# Fitting a minibinder to a stress responsive A/B barrel domain protein

The binder covers a helical surface of a stress responsive A/B barrel domain protein from Actinomycetes. Glycine and alanines offer room for larger side chains to lie close, alongside a proline, an isoleucine and several polar or charged residues.

Target sequence: MNESQFMHVVAFTLKPGVSREDPRAQAAATITSGHPAAIPEIATWYCGWDITHRPDSADFLLVSTFDTAADCETFQSHPEHQRGKEAWRQIATWMVADILPCGGEHS

Starting minibinder, 89 residues: SLKELFEEALAYLESGDLQQAAARRIFLKLNDKGVLETAQKYKDNPELFKAYIAVINFLIAKGAKGAKPASDEEVERIKENTRLLIAAN

Predicted structure:
Amino acid sequence: MNESQFMHVVAFTLKPGVSREDPRAQAAATITSGHPAAIPEIATWYCGWDITHRPDSADFLLVSTFDTAADCETFQSHPEHQRGKEAWRQIATWMVADILPCGGEHS
Amino acid sequence: SLKELFEEALAYLESGDLQQAAARRIFLKLNDKGVLETAQKYKDNPELFKAYIAVINFLIAKGAKGAKPASDEEVERIKENTRLLIAAN
């Protein structure tokens, strides 16, 4: 049985006038990429800049998993995560989806 | 200090033994100084800014589970970036 079933996804969109090359945007992305080192509750972690630049594209995507919803809540309250949110809040808005994936590969 | 942490990073890179735990520890110390705040110090110097981001990203990658071996060429580039940061601080 695969136990890392709680998936937390965040899509960031940079605010008007902020480019991906902006030092604040680059720093926010780096902070986010460092979360697994600081937050042991994270099971898997993928993040990166959008590469297609479509009109409907987000700018930066985070896909993560946790063993349980409680682990995700511990992550949500972690000081390092709060630091990352503050960095993004200055230069972006975001959408969150938390799911229990279906139809995927199992054990 | 930042200079001392960059010196610690350089010693790690020169050690020939790029242990995951050491990369993670050094990253966490640099992260505690504030990645956003540090990057902001270099925002008007693209060379230093790029060097800082490259060094931090390298340590994050080496400290991650399942880290891939870095090529000798990549390690030498990160050493050069780290020396630049030491000289600037």
């Amino acid at each position: 049985m695969n136990e890392s079933q709680f998936m937390h996804v965040v899509a960031f969109t940079l605010k008007p006038g902020v480019s991906r090359e902006d030092p604040r945007a680059q720093a926010a992305a780096t902070i986010t990429s460092g979360h697994p080192a600081a937050i042991p509750e994270i099971a898997t972690w993928y993040c990166g800049w959008d590469i297609t630049h479509r009109p409907d594209s987000a700018d930066f995507l985070l896909v993560s998993t946790f063993d349980t919803a409680a682990d995700c809540e511990t992550f949500q309250s972690h000081p390092e995560h709060q630091r990352g949110k503050e960095a993004w809040r200055q230069i972006a808005t975001w959408m969150v989806a938390d799911i229990l994936p279906c139809g995927g590969e199992h054990s | 200090s930042l200079k001392e942490l960059f010196e610690e990073a350089l010693a790690y890179l020169e050690s020939g033994d790029l242990q995951q735990a050491a990369a993670r520890r050094i990253f966490l110390k640099l992260n505690d100084k504030g990645v956003l705040e540090t990057a902001q110090k270099y925002k008007d110097n693209p060379e230093l800014f790029k060097a800082y981001i490259a060094v931090i990203n390298f340590l994050i990658a080496k400290g991650a589970k399942g880290a891939k071996p870095a090529s000798d060429e990549e390690v030498e580039r990160i050493k050069e970036n780290t020396r630049l940061l030491i000289a600037a601080n």

All structures and outcomes here are computed predictions, untested by experiment. Each mutant is built on and compared with the template, meaning the best design so far.

## Leu28Val

Q: Leu28, in binder helix 2, rests against target Ala38. What happens with valine?

A: The mutant underperforms badly in silico and has no reliable pose. Valine may be too short, and its β-branching suits helices poorly.

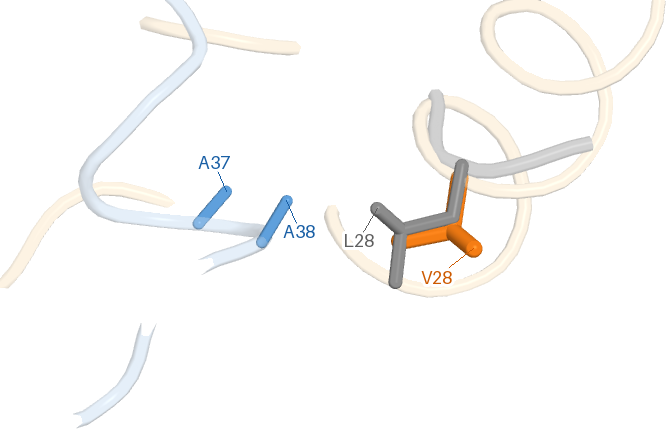
Leu28Val beside target Ala37 and Ala38, with the old side chain gray, the new one orange and target residues blue. Each close-up shows one of several predicted models, with close polar atoms joined by dashes; the description keeps to bonds found in a majority of the models.

## Phe27Asn

Q: Phe27, also in binder helix 2, covers target Gly34 and Ala37. How does asparagine compare?

A: It is predicted to be severely damaging, leaving the binder's placement uncertain. A small polar amide probably cannot cover this patch as a ring does.

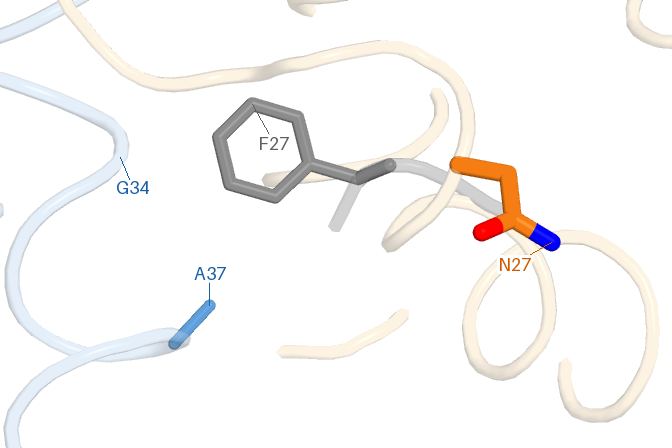
Phe27Asn, overlaid on the template's pose, with target Gly34 and Ala37.

## Asn31Gly

Q: Asn31, in binder helix 2, hydrogen-bonds to target Glu80. What if it becomes glycine?

A: Heavy damage is predicted, and no dependable pose emerges. Glycine removes the bonding side chain and may also loosen the helix.

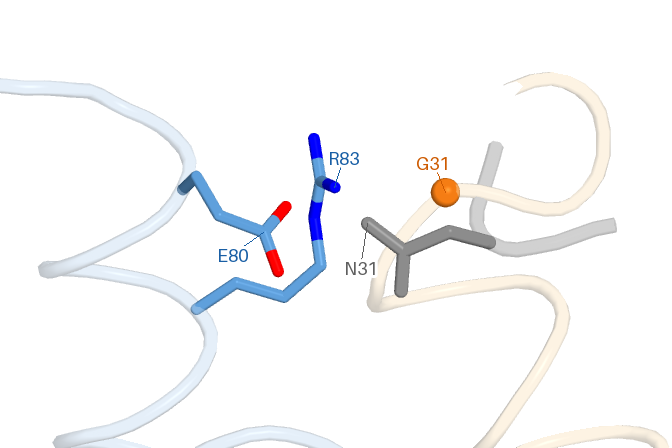
Asn31Gly, overlaid on the template's pose, with target Glu80 and Arg83.

## Asn31Glu

Q: And if binder Asn31, the partner of target Glu80, becomes glutamate?

A: This mutant also greatly underperforms in silico, without a settled pose. Repulsion between the two carboxylates is a plausible cause.

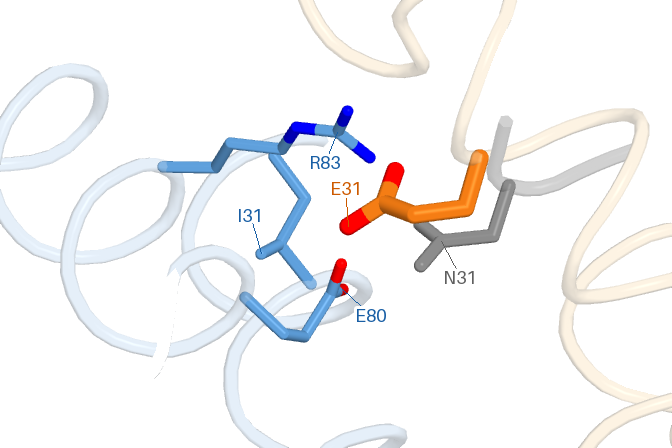
Asn31Glu with target Ile31, Glu80 and Arg83.

## Phe27Val

Q: How does valine fare in place of binder Phe27, over target Gly34 and Ala37?

A: The mutation is predicted to be highly damaging, and the binder cannot be placed reliably. Hydrophobicity alone seems insufficient here.

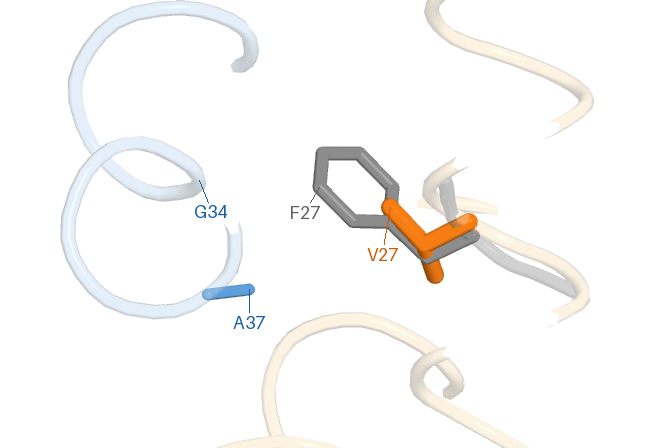
Phe27Val, overlaid on the template's pose, with target Gly34 and Ala37.

## Leu28His

Q: What follows when histidine replaces binder Leu28 against target Ala38?

A: In silico, the mutant underperforms by a wide margin, and its pose is uncertain. A polar ring probably matches alanine's methyl group less well than leucine does.

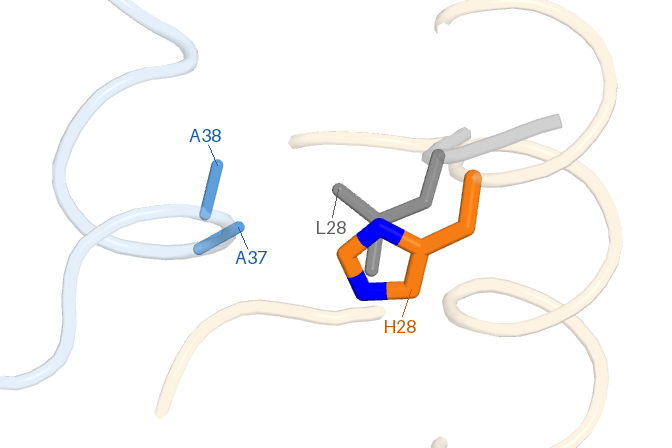
Leu28His with target Ala37 and Ala38.

## Phe27Tyr

Q: Suppose binder Phe27, lying on target Gly34 and Ala37, gains a hydroxyl as tyrosine?

A: This is predicted to be advantageous, and the mutant becomes the template. Tyrosine covers the same residues, apparently preserving the ring's fit. The contacts do not explain the hydroxyl's benefit.

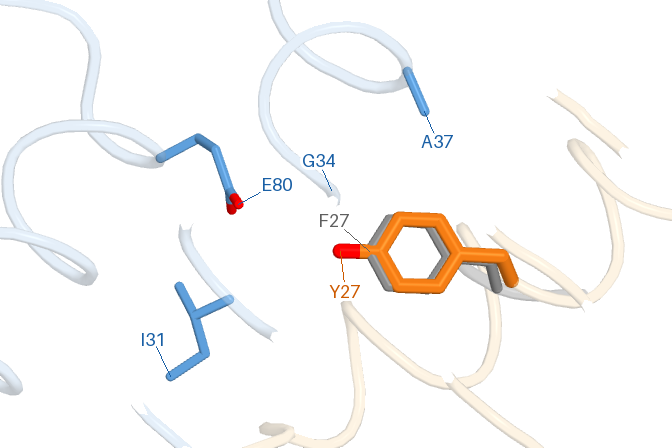
Phe27Tyr with target Ile31, Gly34, Ala37 and Glu80.

## Ile60Thr

Q: Ile60, in binder helix 4, sits against target Thr30, Ser33 and Gly34. What does threonine do?

A: It is predicted to be very damaging, with no trustworthy pose. The smaller, more polar side chain likely gives up close nonpolar packing.

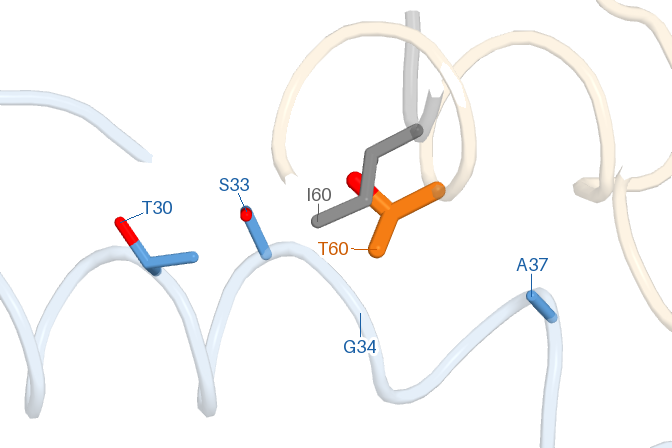
Ile60Thr with target Thr30, Ser33, Gly34 and Ala37.

## Gln40Met

Q: Gln40, in binder helix 3, makes no consistent target contact. Does methionine change anything?

A: The mutant outperforms the template in silico and replaces it. Met40 meets target Pro23 and Arg24, where its flexible nonpolar chain probably suits the proline ring and arginine's hydrocarbon stem.

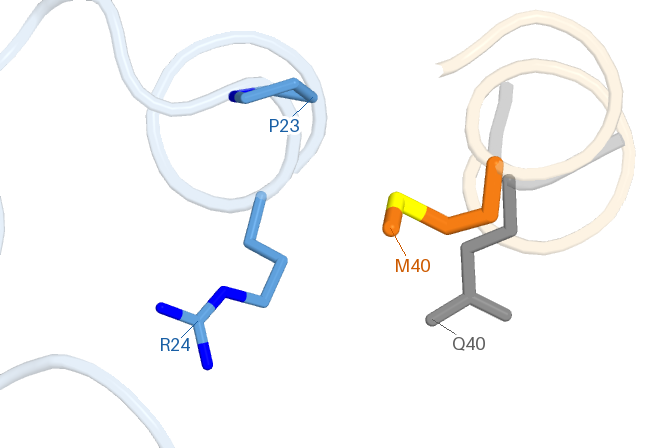
Gln40Met with target Pro23 and Arg24.

## Ile56Met

Q: Ile56, in binder helix 4, leans on target Thr30. What is methionine's effect here?

A: The mutation is predicted to be advantageous and is carried forward. Met56 only grazes Thr30, while binder Ile60 picks up packing there, a contact that varies between designs. The benefit may therefore be indirect.

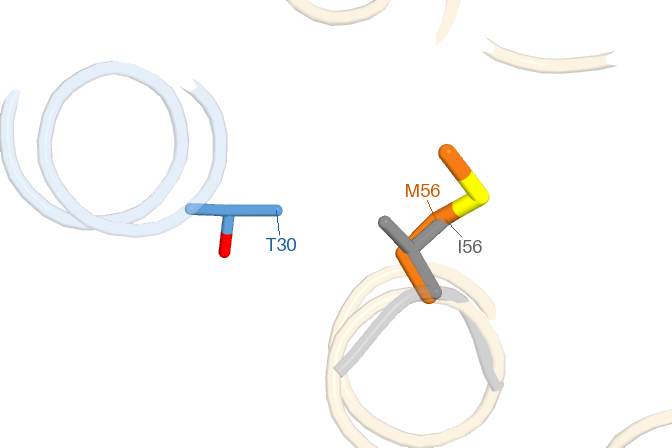
Ile56Met with target Thr30.

## Ile53Gln

Q: Ile53, in binder helix 4, lightly brushes target Gln26, Ala27 and Thr30. How does glutamine perform?

A: It underperforms in silico, although Gln53 hydrogen-bonds to target Thr30 and the backbone of Gln26. Those bonds may not repay the cost of stripping water from the amide.

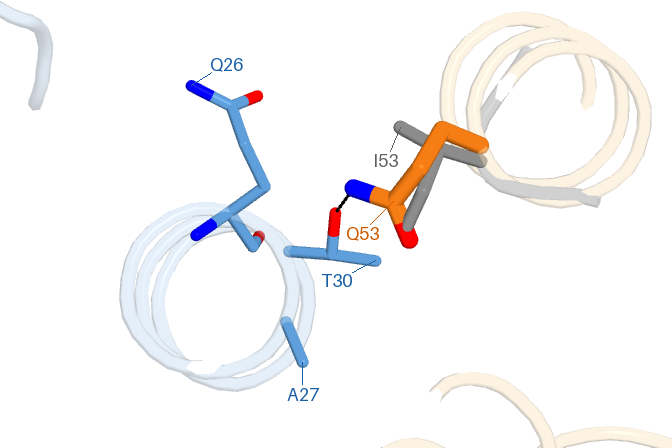
Ile53Gln with target Gln26, Ala27 and Thr30.

## Tyr27Val

Q: Binder Tyr27 covers target Gly34 and Ala37. What does valine do in this template?

A: The prediction is severe damage. Val27 has no lasting target contact, binder Leu28 loses target Ala37, and binder Ile60 loses target Ser33. Binder Asn31 gains packing against target Glu80, and binder Asp32 forms a salt bridge with target Arg83, but these apparently cannot replace the ring.

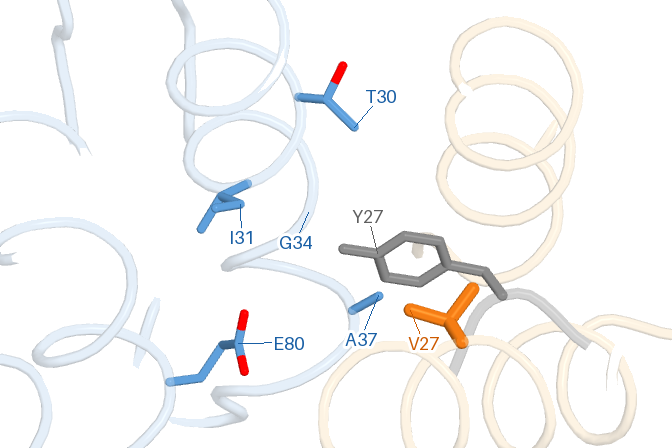
Tyr27Val with target Thr30, Ile31, Gly34, Ala37 and Glu80.

## Ile53Thr

Q: What if binder Ile53, skimming target Gln26, Ala27 and Thr30, becomes threonine?

A: The mutant underperforms in silico. Thr53 keeps only faint contact with Gln26 and Thr30. Like glutamine's result, this suggests a preference for a nonpolar side chain.

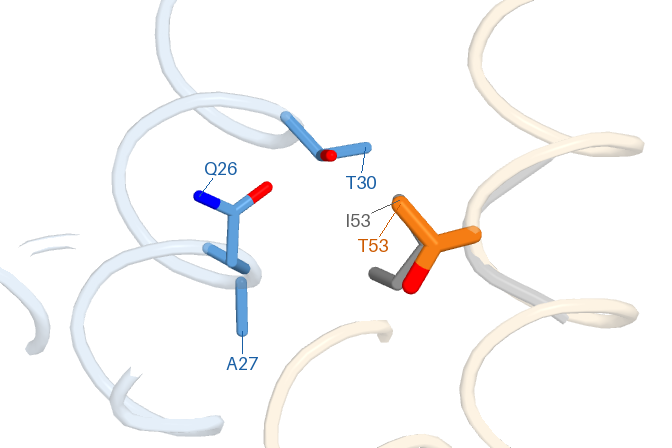
Ile53Thr with target Gln26, Ala27 and Thr30.

## Asn31His

Q: Binder Asn31 donates a hydrogen bond to target Glu80. How does histidine compare?

A: It is predicted to be damaging, even though His31 keeps the bond and also presses against Glu80. The compact amide may fit better, but the contacts leave the reason open.

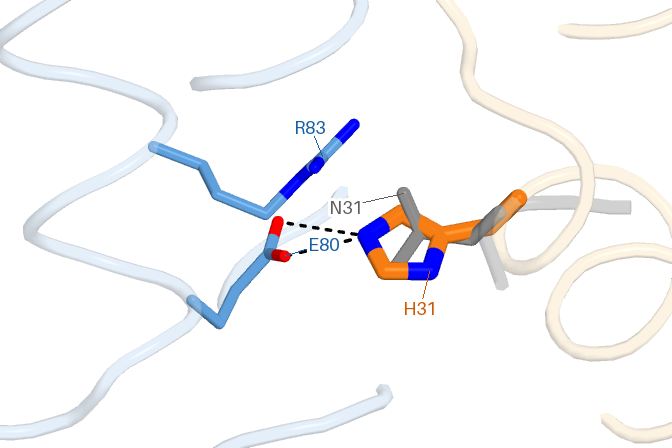
Asn31His with target Glu80 and Arg83.

## Phe49Trp

Q: Phe49, in binder helix 4, lies against target Pro23 and Gln26. What happens with tryptophan?

A: The mutant underperforms drastically in silico and lacks a reliable pose. The double ring may be too bulky for this space.

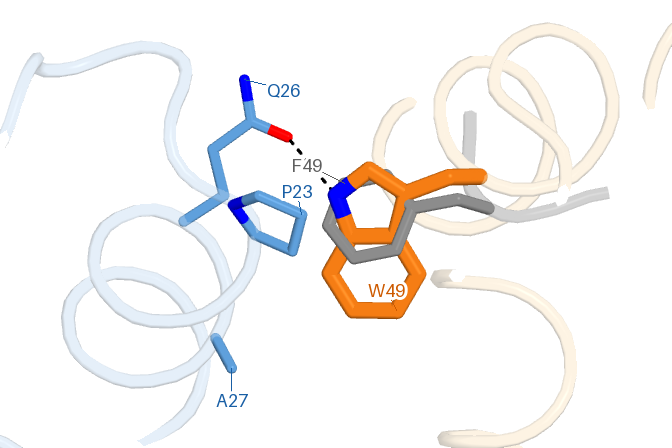
Phe49Trp with target Pro23, Gln26 and Ala27.

## Lys43Trp

Q: Lys43, in binder helix 3, touches target Pro23. How does tryptophan fare here?

A: The mutation is predicted to be damaging. Trp43 still touches Pro23, but binder Met40 loses target Arg24, suggesting that the large ring crowds its neighbor.

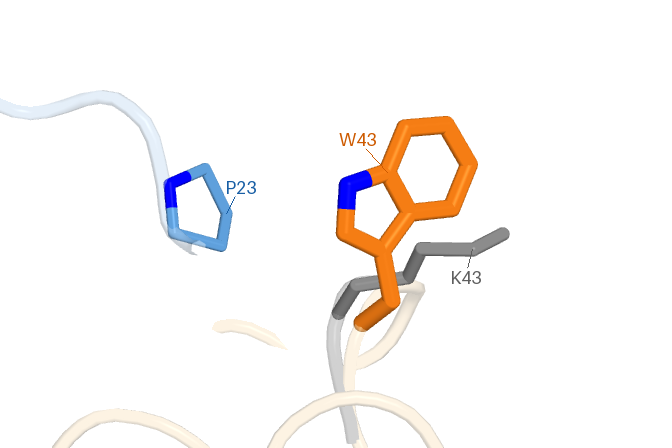
Lys43Trp with target Pro23.

## Leu36Phe

Q: Leu36, in binder helix 3, contacts target Ala87. What does phenylalanine do?

A: This mutant outperforms the template in silico and takes its place. Phe36 retains Ala87 and reaches target Arg24 and Ile31, probably filling space that leucine leaves open.

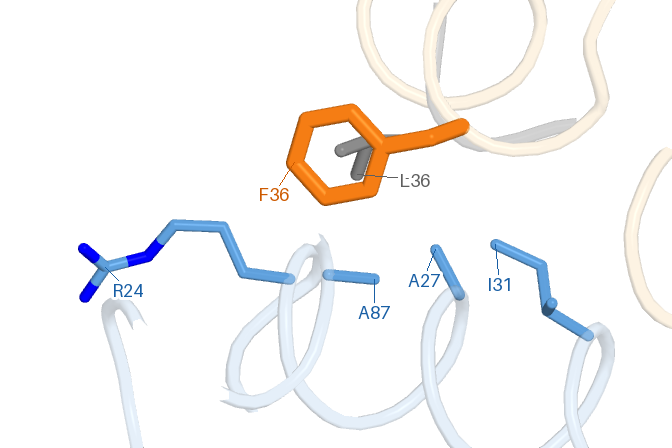
Leu36Phe with target Arg24, Ala27, Ile31 and Ala87.

## Phe27Tyr/Leu36Phe/Gln40Met/Ile56Met

The best design combines these mutations. It far outperforms the start in silico, and its interface is predicted with confidence.

Final sequence: SLKELFEEALAYLESGDLQQAAARRIYLKLNDKGVFETAMKYKDNPELFKAYIAVMNFLIAKGAKGAKPASDEEVERIKENTRLLIAAN

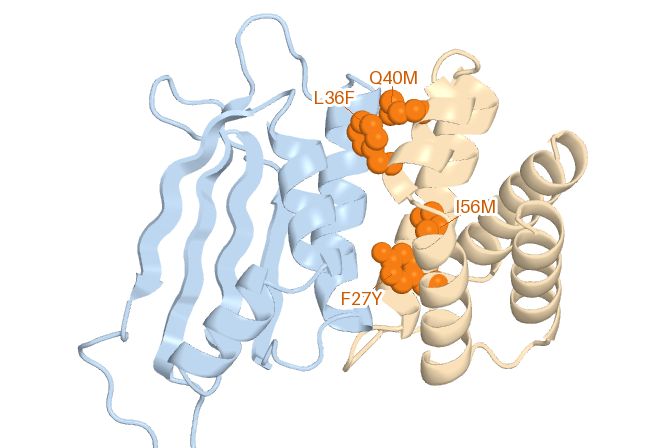
The final complex, with the target pale blue, the binder pale orange and side chains that differ from the start as orange spheres.

## What this target wants from a binder

On binder helix 2, the predictions favor an aromatic ring at 27, preferably tyrosine, over target Gly34 and Ala37. They also favor leucine at 28 against target Ala37 and Ala38, and asparagine at 31 bonding to target Glu80.

On helices 3 and 4, they favor fitted nonpolar side chains: Phe36 spanning target Arg24, Ile31 and Ala87, Met40 and Phe49 around target Pro23, and Ile60 across target Thr30, Ser33 and Gly34. Binder Ile53 and Met56 are preferred despite their light contact. Binder Arg24 and Asn57 hydrogen-bond to the target's Ala37 backbone and Thr30, respectively, though no mutant tests them.

The predictions argue against losing the ring at binder position 27, valine or histidine at 28, glycine, glutamate or histidine at 31, polar replacements at 53 or 60, and tryptophan at 43 or 49.